User: The target is small ribosomal subunit protein bS6 from Bacillota.

Target sequence: MTYESVIIFSPQLDEEALENAINRVQEVIKNGEGEIIKADRWGKRRLAYEIKDFTEGYYLLVEMNAPSSAVQELDRVLRISDDVIRHMIIRLNT

Starting nanobody, numbered sequentially along the chain: DVQLQESGGGLVQAGGSLRLSCAASGSLLSMALVGWWRQAPGKEREFVARIDGTGDRRLADSVKGRFTISIDSAENTLALQMNRLKPEDTAVYYCFAFGADEYWGQGTQVTVSS

Here is the predicted structure of the unmutated complex.
């Protein structure tokens, strides 16, 4: 199935930490037997509202082909990550 | 807090057209993602179309070539133009936005008769 995730990372991450956080997202997908179709970095952007006392964040859009179990594990990892302030996952195909 | 209100649903014959509109109380252009989902009776809610924070558009394969998604920035509304409608398009259509939170409209019924 094809999925898309929008992930907002903490603006406090330095360049190396951000790269590591993005790589971890990709590793979780691949370890779940998913294939990354694209990973678009939108850079640092202002949030529409303050989240956890932040007014900006680093945005990543990831599109993947993955089994639902891999997507459930990604969702779990993103929920508990201190580097992630917000995320969503949508299923693209019907 | 963002509030979303859909309009434009109704009954239409197969092959016809409808245009859905979603009025928003907050800026749609500032969202990471805005779009349309639908839910037919007894089925899970499914993706129809979205515009992301860079302005890139994605539509579900089942509606490509028939539906068009757009934002009217002056009116702060999200639109879904639905052409060549099929009975399979019958569903409640929900406006959706993602930013600081997830925001859903109440939905508008679209019924396509054969």
């Amino acid at each position: 199935m094809t999925y898309e995730s929008v992930i907002i990372f903490s603006p406090q991450l330095d360049e190396e930490a951000l790269e590591n956080a993005i790589n971890r997202v990709q590793e979780v997908i691949k370890n779940g037997e998913g294939e990354i179709i694209k990973a678009d970095r939108w850079g640092k952007r202002r949030l529409a509202y303050e989240i956890k006392d932040f007014t900006e964040g680093y945005y990543l859009l990831v599109e993947m082909n993955a089994p639902s179990s891999a997507v459930q594990e990604l969702d779990r990892v993103l929920r508990i990550s201190d580097d992630v302030i917000r995320h969503m996952i949508i299923r693209l195909n019907t | 807090d963002v509030q979303l209100q859909e309009s434009g649903g109704g009954l239409v014959q197969a092959g016809g057209s409808l245009r859905l509109s979603c009025a928003a109380s907050g800026s749609l252009l500032s969202m990471a993602l805005v779009g349309w989902w639908r839910q037919a009776p007894g089925k899970e809610r499914e993706f129809v179309a979205r515009i992301d924070g860079t302005g890139d558009r994605r539509l579900a394969d089942s509606v490509k070539g028939r539906f068009t998604i757009s934002i009217d920035s002056a009116e702060n509304t999200l639109a879904l133009q639905m052409n060549r409608l099929k009975p399979e398009d019958t569903a409640v259509y929900y406006c959706f936005a993602f930013g600081a939170d997830e925001y859903w409209g109440q939905g508008t019924q679209v019924t396509v008769s054969s």

Advisor: All the structures and binding outcomes here are predicted by computation, and none is measured.

User: What does D56K do in the binder's CDR2?

Advisor: It is expected to enhance affinity, and this candidate becomes the reference. D56 only grazes target K38, whereas the lysine forms a salt bridge with target D40. That pairing may outweigh the cost of placing a positive charge near K38.

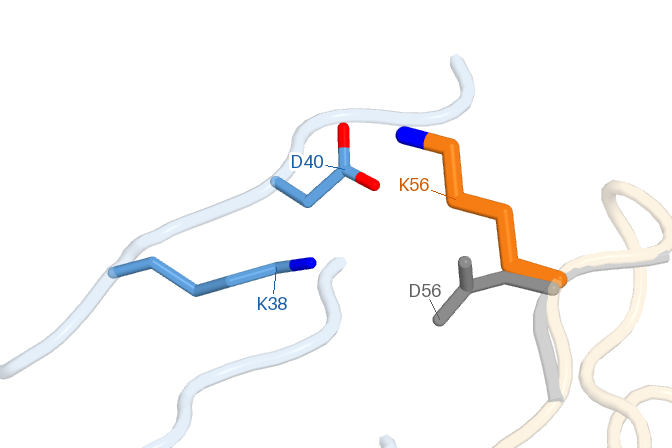
D56K beside target K38 and D40, with the old side chain gray, the new one orange and target residues blue. Throughout, dashed lines are the polar contacts of just the one model drawn; a bond that most other predictions lack is treated as absent in the text.

User: What about G99D in CDR3?

Advisor: The substitution is a predicted gain and joins D56K in the reference. Glycine makes little contact, but aspartate rests against target A48 and Y59, hydrogen bonding to the backbone of A48 and to Y59. These bonds plausibly anchor the loop. Binder L33 also picks up target V6, and binder E102 reaches target M88.

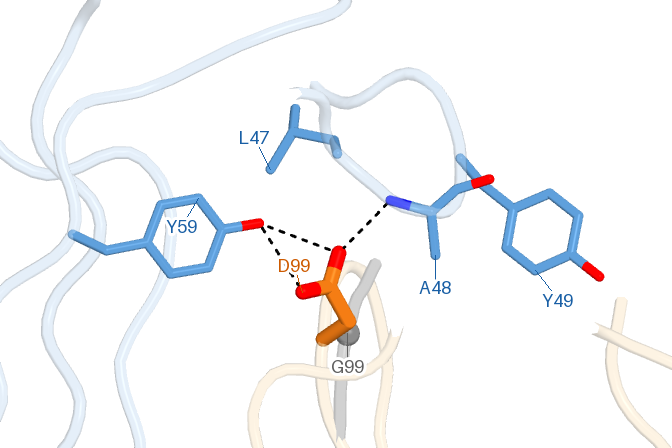
G99D with target L47, A48, Y49 and Y59.

User: And D101E, in the same loop?

Advisor: Predicted binding is about the same, so D101 stays. The longer glutamate turns a glancing contact with target R86 into a salt bridge, while binder E102 loses target M88. The two effects may cancel, or the bridge may simply be worth little.

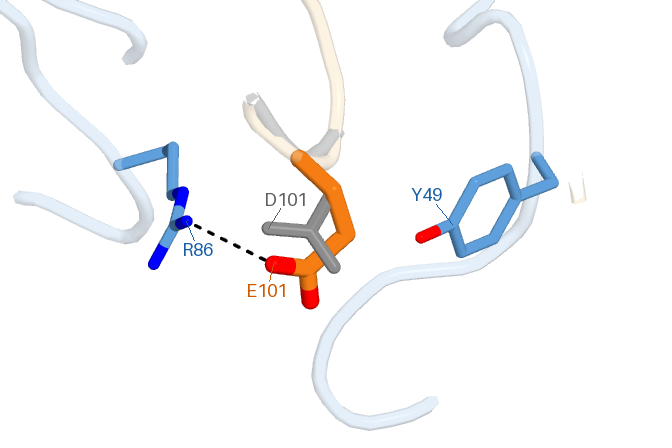
D101E with target Y49 and R86.

User: How does S30A in CDR1 fare?

Advisor: It is predicted to be harmless but brings no gain, so the reference is unchanged. Serine and alanine both merely brush target R45 and A48, which suggests the hydroxyl contributes little.

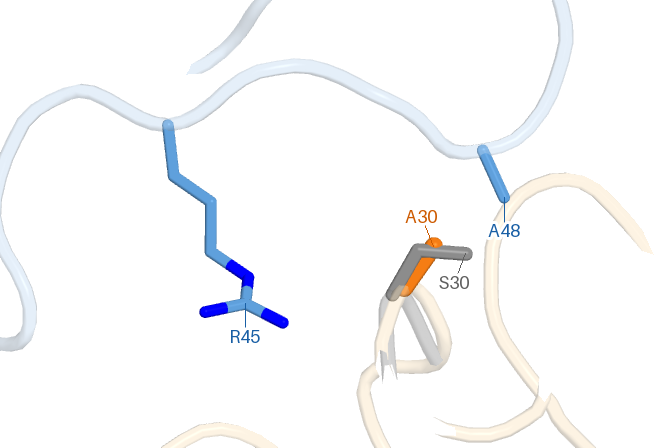
S30A near target R45 and A48.

User: What happens with R50Y in CDR2?

Advisor: This candidate comes out behind in the prediction and is dropped. R50 forms a salt bridge with target E4. Tyrosine still hydrogen bonds to E4 and lies against it and target I90, but a neutral ring probably cannot replace the charge pairing. Binder L33, D52 and E102 also lose their contacts with target V6, L61 and M88, respectively.

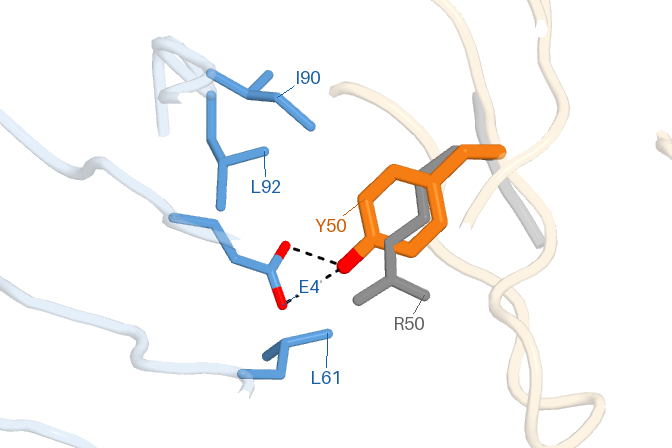
R50Y with target E4, L61, I90 and L92.

User: What about S30G, G53T and R58P together?

Advisor: The predicted loss is large, and none is kept. In CDR2, P58 gives up the arginine's salt bridge with target E63 and finds no stable partner. G53 hydrogen bonds to target R45 through its backbone; T53 also bonds to R45 and leans on it and target W42. Position 30 stays marginal.

Elsewhere, binder E44 gains a bridge to target R91, but binder V2 and L33 lose hydrophobic contacts. The missing E63 bridge and proline's backbone constraint are plausible causes, though the substitutions cannot be separated here.

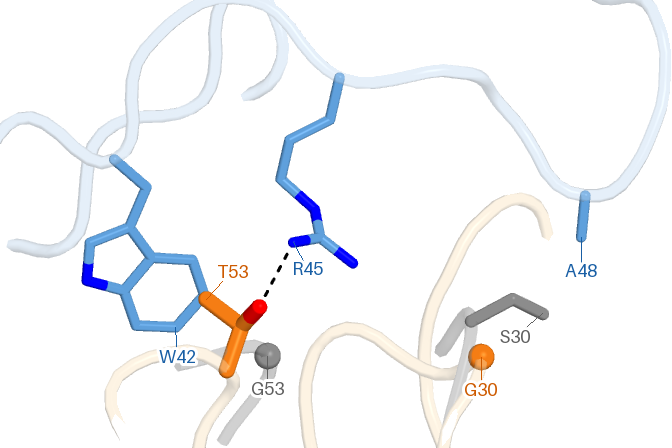
G53T and S30G with target W42, R45 and A48.

User: And K56D with A100L and D101S?

Advisor: The combination is expected to reduce affinity, so the reference stands. D56 pairs with target K38 in place of the lysine's bridge to D40. In CDR3, L100 keeps the backbone hydrogen bond to target R86 and the contact with Y49, but loses I51. S101, like the aspartate, hardly meets R86. Undoing the earlier D56K gain may contribute, although the other substitutions could too.

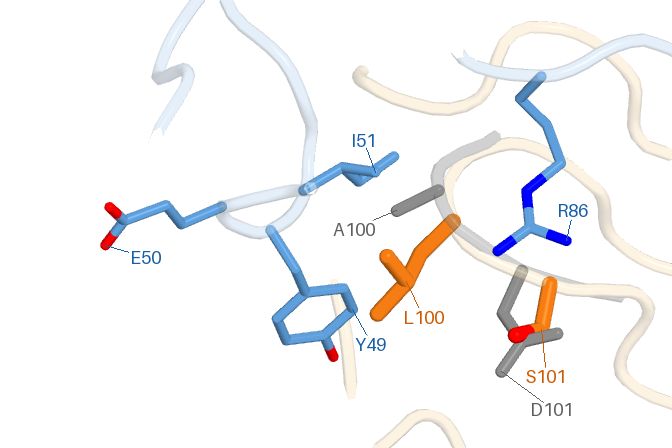
A100L and D101S with target Y49, E50, I51 and R86.

User: What does S30I do?

Advisor: It makes no real difference in the prediction and is not adopted. Isoleucine settles against target A48, which serine only skims, while binder E102 loses target M88. A little more hydrophobic contact here seems to buy nothing overall.

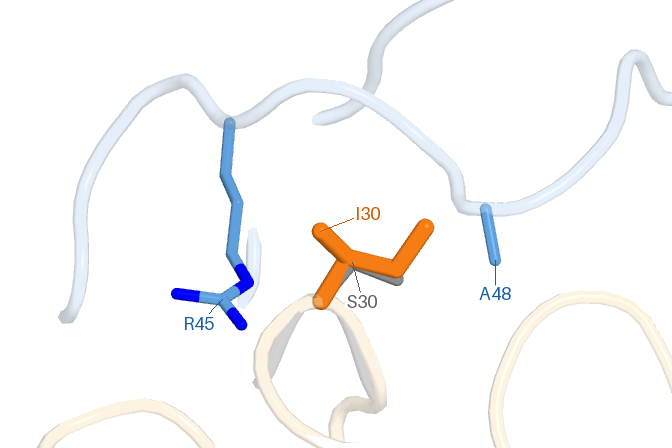
S30I near target R45 and A48.

User: How about R58S?

Advisor: The candidate is predicted to bind worse, so R58 stays. Serine is short and uncharged, losing the salt bridge to target E63 and retaining only a faint contact with target L92. This isolated substitution supports the idea that removing the arginine is part of the earlier loss with R58P.

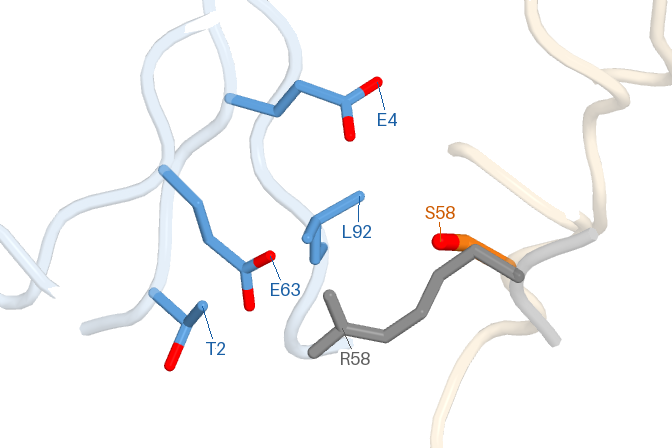
R58S with target T2, E4, E63 and L92.

User: What comes of L29T, K56E and A100T together?

Advisor: They come out level with the reference in the prediction and are not carried forward. Position 29 in CDR1 remains at the fringe of target R45. T100 adds target L47 to the alanine's contacts with Y49, I51 and R86, while binder F98 loses R86.

E56 reverses the lysine's arrangement, bridging to target K38 and sitting near the like charge of D40. With both charges nearby, either sign at position 56 meets attraction and repulsion. Lysine therefore does not look essential, though another substitution could be masking a cost.

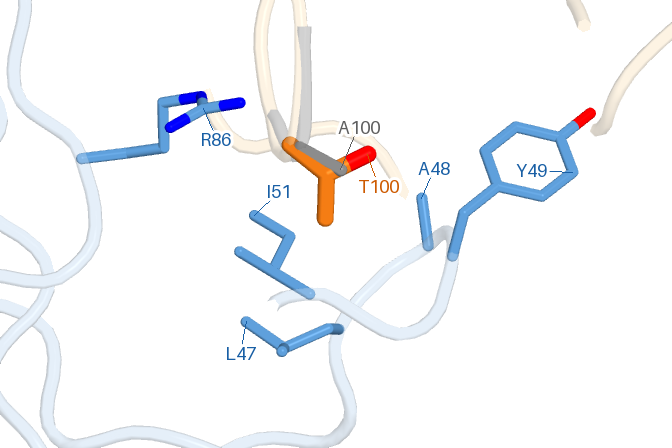
A100T with target L47, A48, Y49, I51 and R86.

User: What about F98Q in CDR3?

Advisor: It is predicted to be very harmful, and F98 is retained. The phenylalanine ring lies against target V6, R86, H87 and M88 on the strands. With glutamine, the complex has no reliable predicted arrangement, so its new contacts cannot be described. A likely reading is that this partly greasy patch needs a large nonpolar anchor.

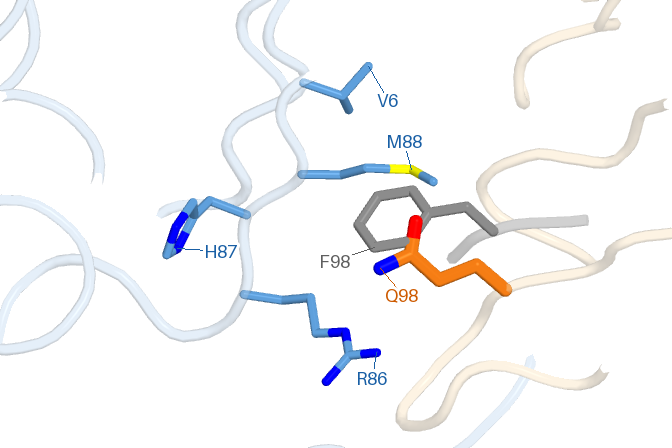
F98Q with target V6, R86, H87 and M88.

User: And L33F in CDR1?

Advisor: That is a predicted loss, so leucine stays. L33 touches target V6 and I90; phenylalanine keeps both and extends to E4, L61 and M88, while binder D52 loses L61. The wider contact does not explain the result, though the ring might crowd its neighbors.

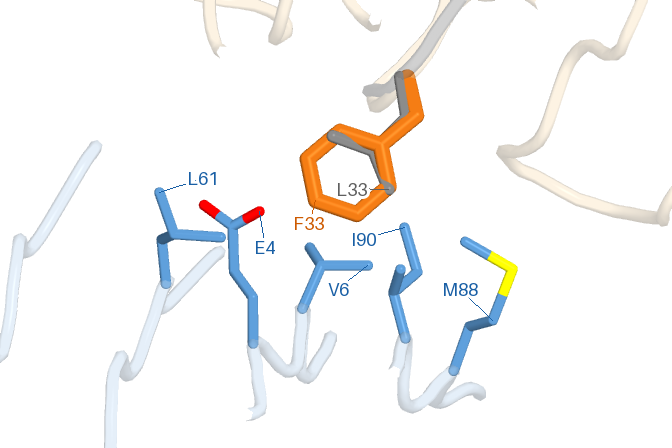
L33F with target E4, V6, L61, M88 and I90.

User: How do G26I, D52T and A100T fare together?

Advisor: This candidate comes out ahead in the prediction, and all three enter the reference. In CDR1, I26 sits against target Y49, which glycine scarcely reaches. In CDR2, T52 keeps target W42 and loses L61, but removes a negative charge close to target D40. T100 trades target Y49 for L47, keeping I51 and the backbone bond to R86.

Binder M31 loses target A48, and binder L33 loses target V6 and I90. Better hydrophobic cover on the target's loop and less repulsion could outweigh those losses, but no single substitution can take the credit.

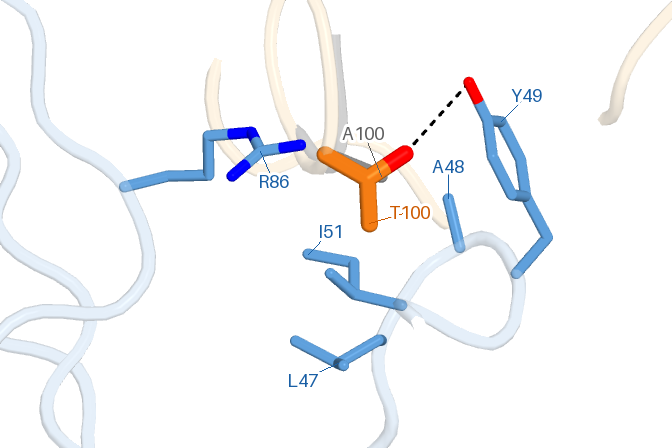
A100T with target L47, A48, Y49, I51 and R86.

User: What does S30W do?

Advisor: Affinity is expected to stay about the same, and the reference keeps serine. Despite its size, tryptophan makes only the same slight contact with target R45 and A48, suggesting that this position has room to spare.

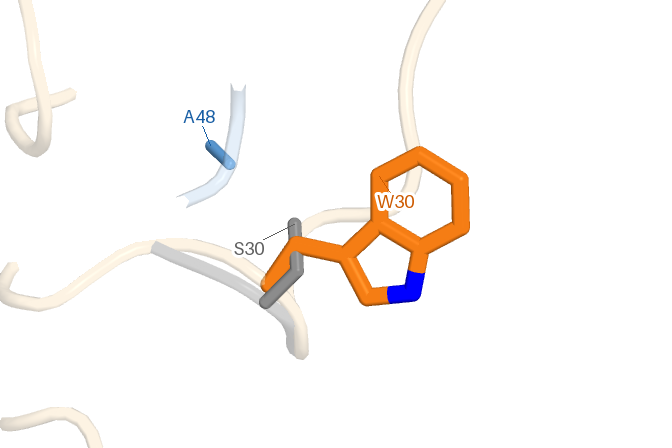
S30W near target A48.

User: What about L29G, A32M and D99F together?

Advisor: They are predicted to bind far worse, and none is adopted. G29 loses a weak contact with target R45. In CDR1, M32 keeps target Y59 but exchanges W42 for V6 and I8. F99 spreads across target L47, A48, Y49 and I51, giving up the aspartate's hydrogen bonds to A48 and Y59.

Binder K56 regains its bridge to target D40, while binder F47 and T100 lose target I90 and L47, respectively. Losing D99's bonds is a reasonable suspect given the predicted gain from G99D, but the bulkier M32 or more flexible G29 may share the blame.

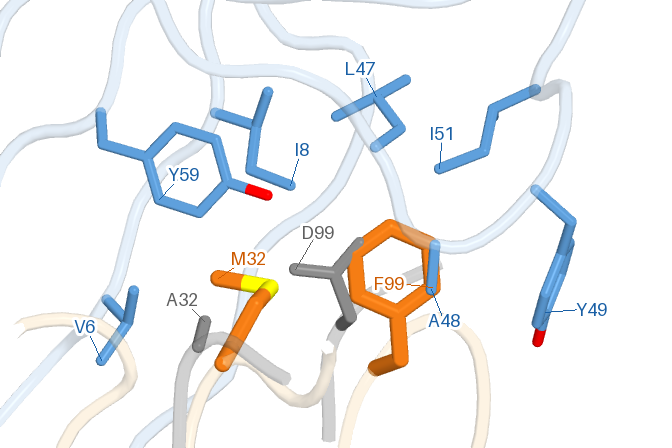
D99F and A32M with target V6, I8, L47, A48, Y49, I51 and Y59.

User: And S30D?

Advisor: The substitution is predicted to be neutral, so S30 remains. Aspartate stays on the edge of target R45 and A48, forming no salt bridge with the arginine. Charge seems to matter as little as size here.

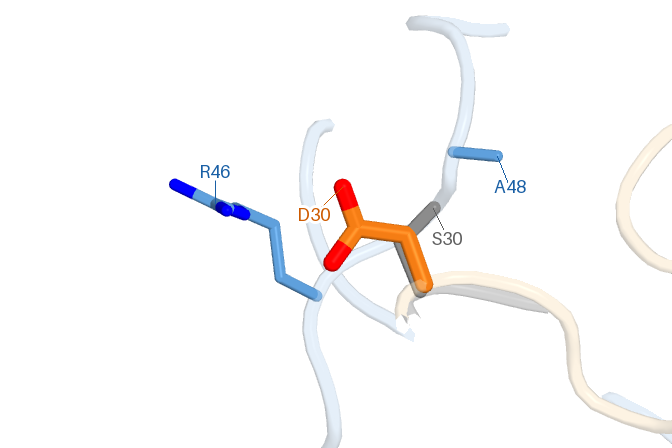
S30D near target R46 and A48.

User: Which design is best overall, and what does this target want from a binder?

Advisor: The best carries G26I, D52T, D56K, G99D and A100T. It is predicted to bind far better than the starting nanobody, with a confidently modelled interface.

Final sequence: DVQLQESGGGLVQAGGSLRLSCAASISLLSMALVGWWRQAPGKEREFVARITGTGKRRLADSVKGRFTISIDSAENTLALQMNRLKPEDTAVYYCFAFDTDEYWGQGTQVTVSS

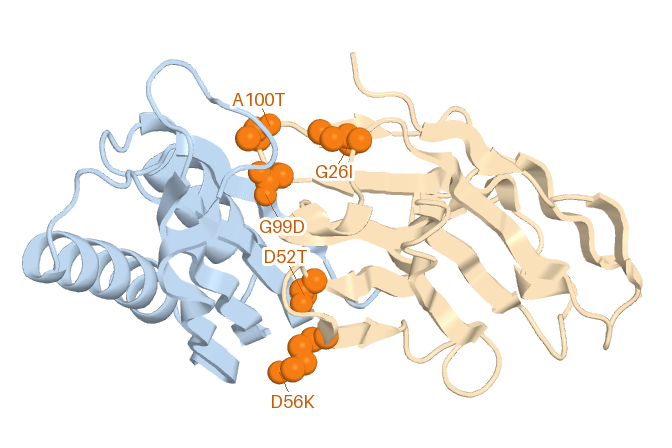
The whole final complex, with the target pale blue, the binder pale orange and side chains that differ from the start as orange spheres.

The predictions favor a hydrophobic center on the target's strands. Binder F98 supplies a large nonpolar ring against target V6, H87 and M88. Binder L33 and F96 also meet M88, and framework W37 and F47 cover target I90, although the last three are never varied. Beside them, arginines at binder positions 50 and 58 pair with target E4 and E63.

Along the target's loop, the predictions favor aspartate at binder position 99, bonding to target A48 and Y59. Binder I26 against target Y49, T100 against L47 and I51, and uncharged T52 against W42 are supported as a group. Lysine at binder position 56 is a predicted gain, but its bridge to target D40 is absent from the final model, so the case for it is softer. Binder position 30 accepts varied side chains, and an added salt bridge from 101 brings no predicted benefit.

The predictions argue against glutamine in place of binder F98, neutral replacements for either arginine and phenylalanine at 33. Less certainly, they also disfavor trading D99's hydrogen bonds for hydrophobic bulk.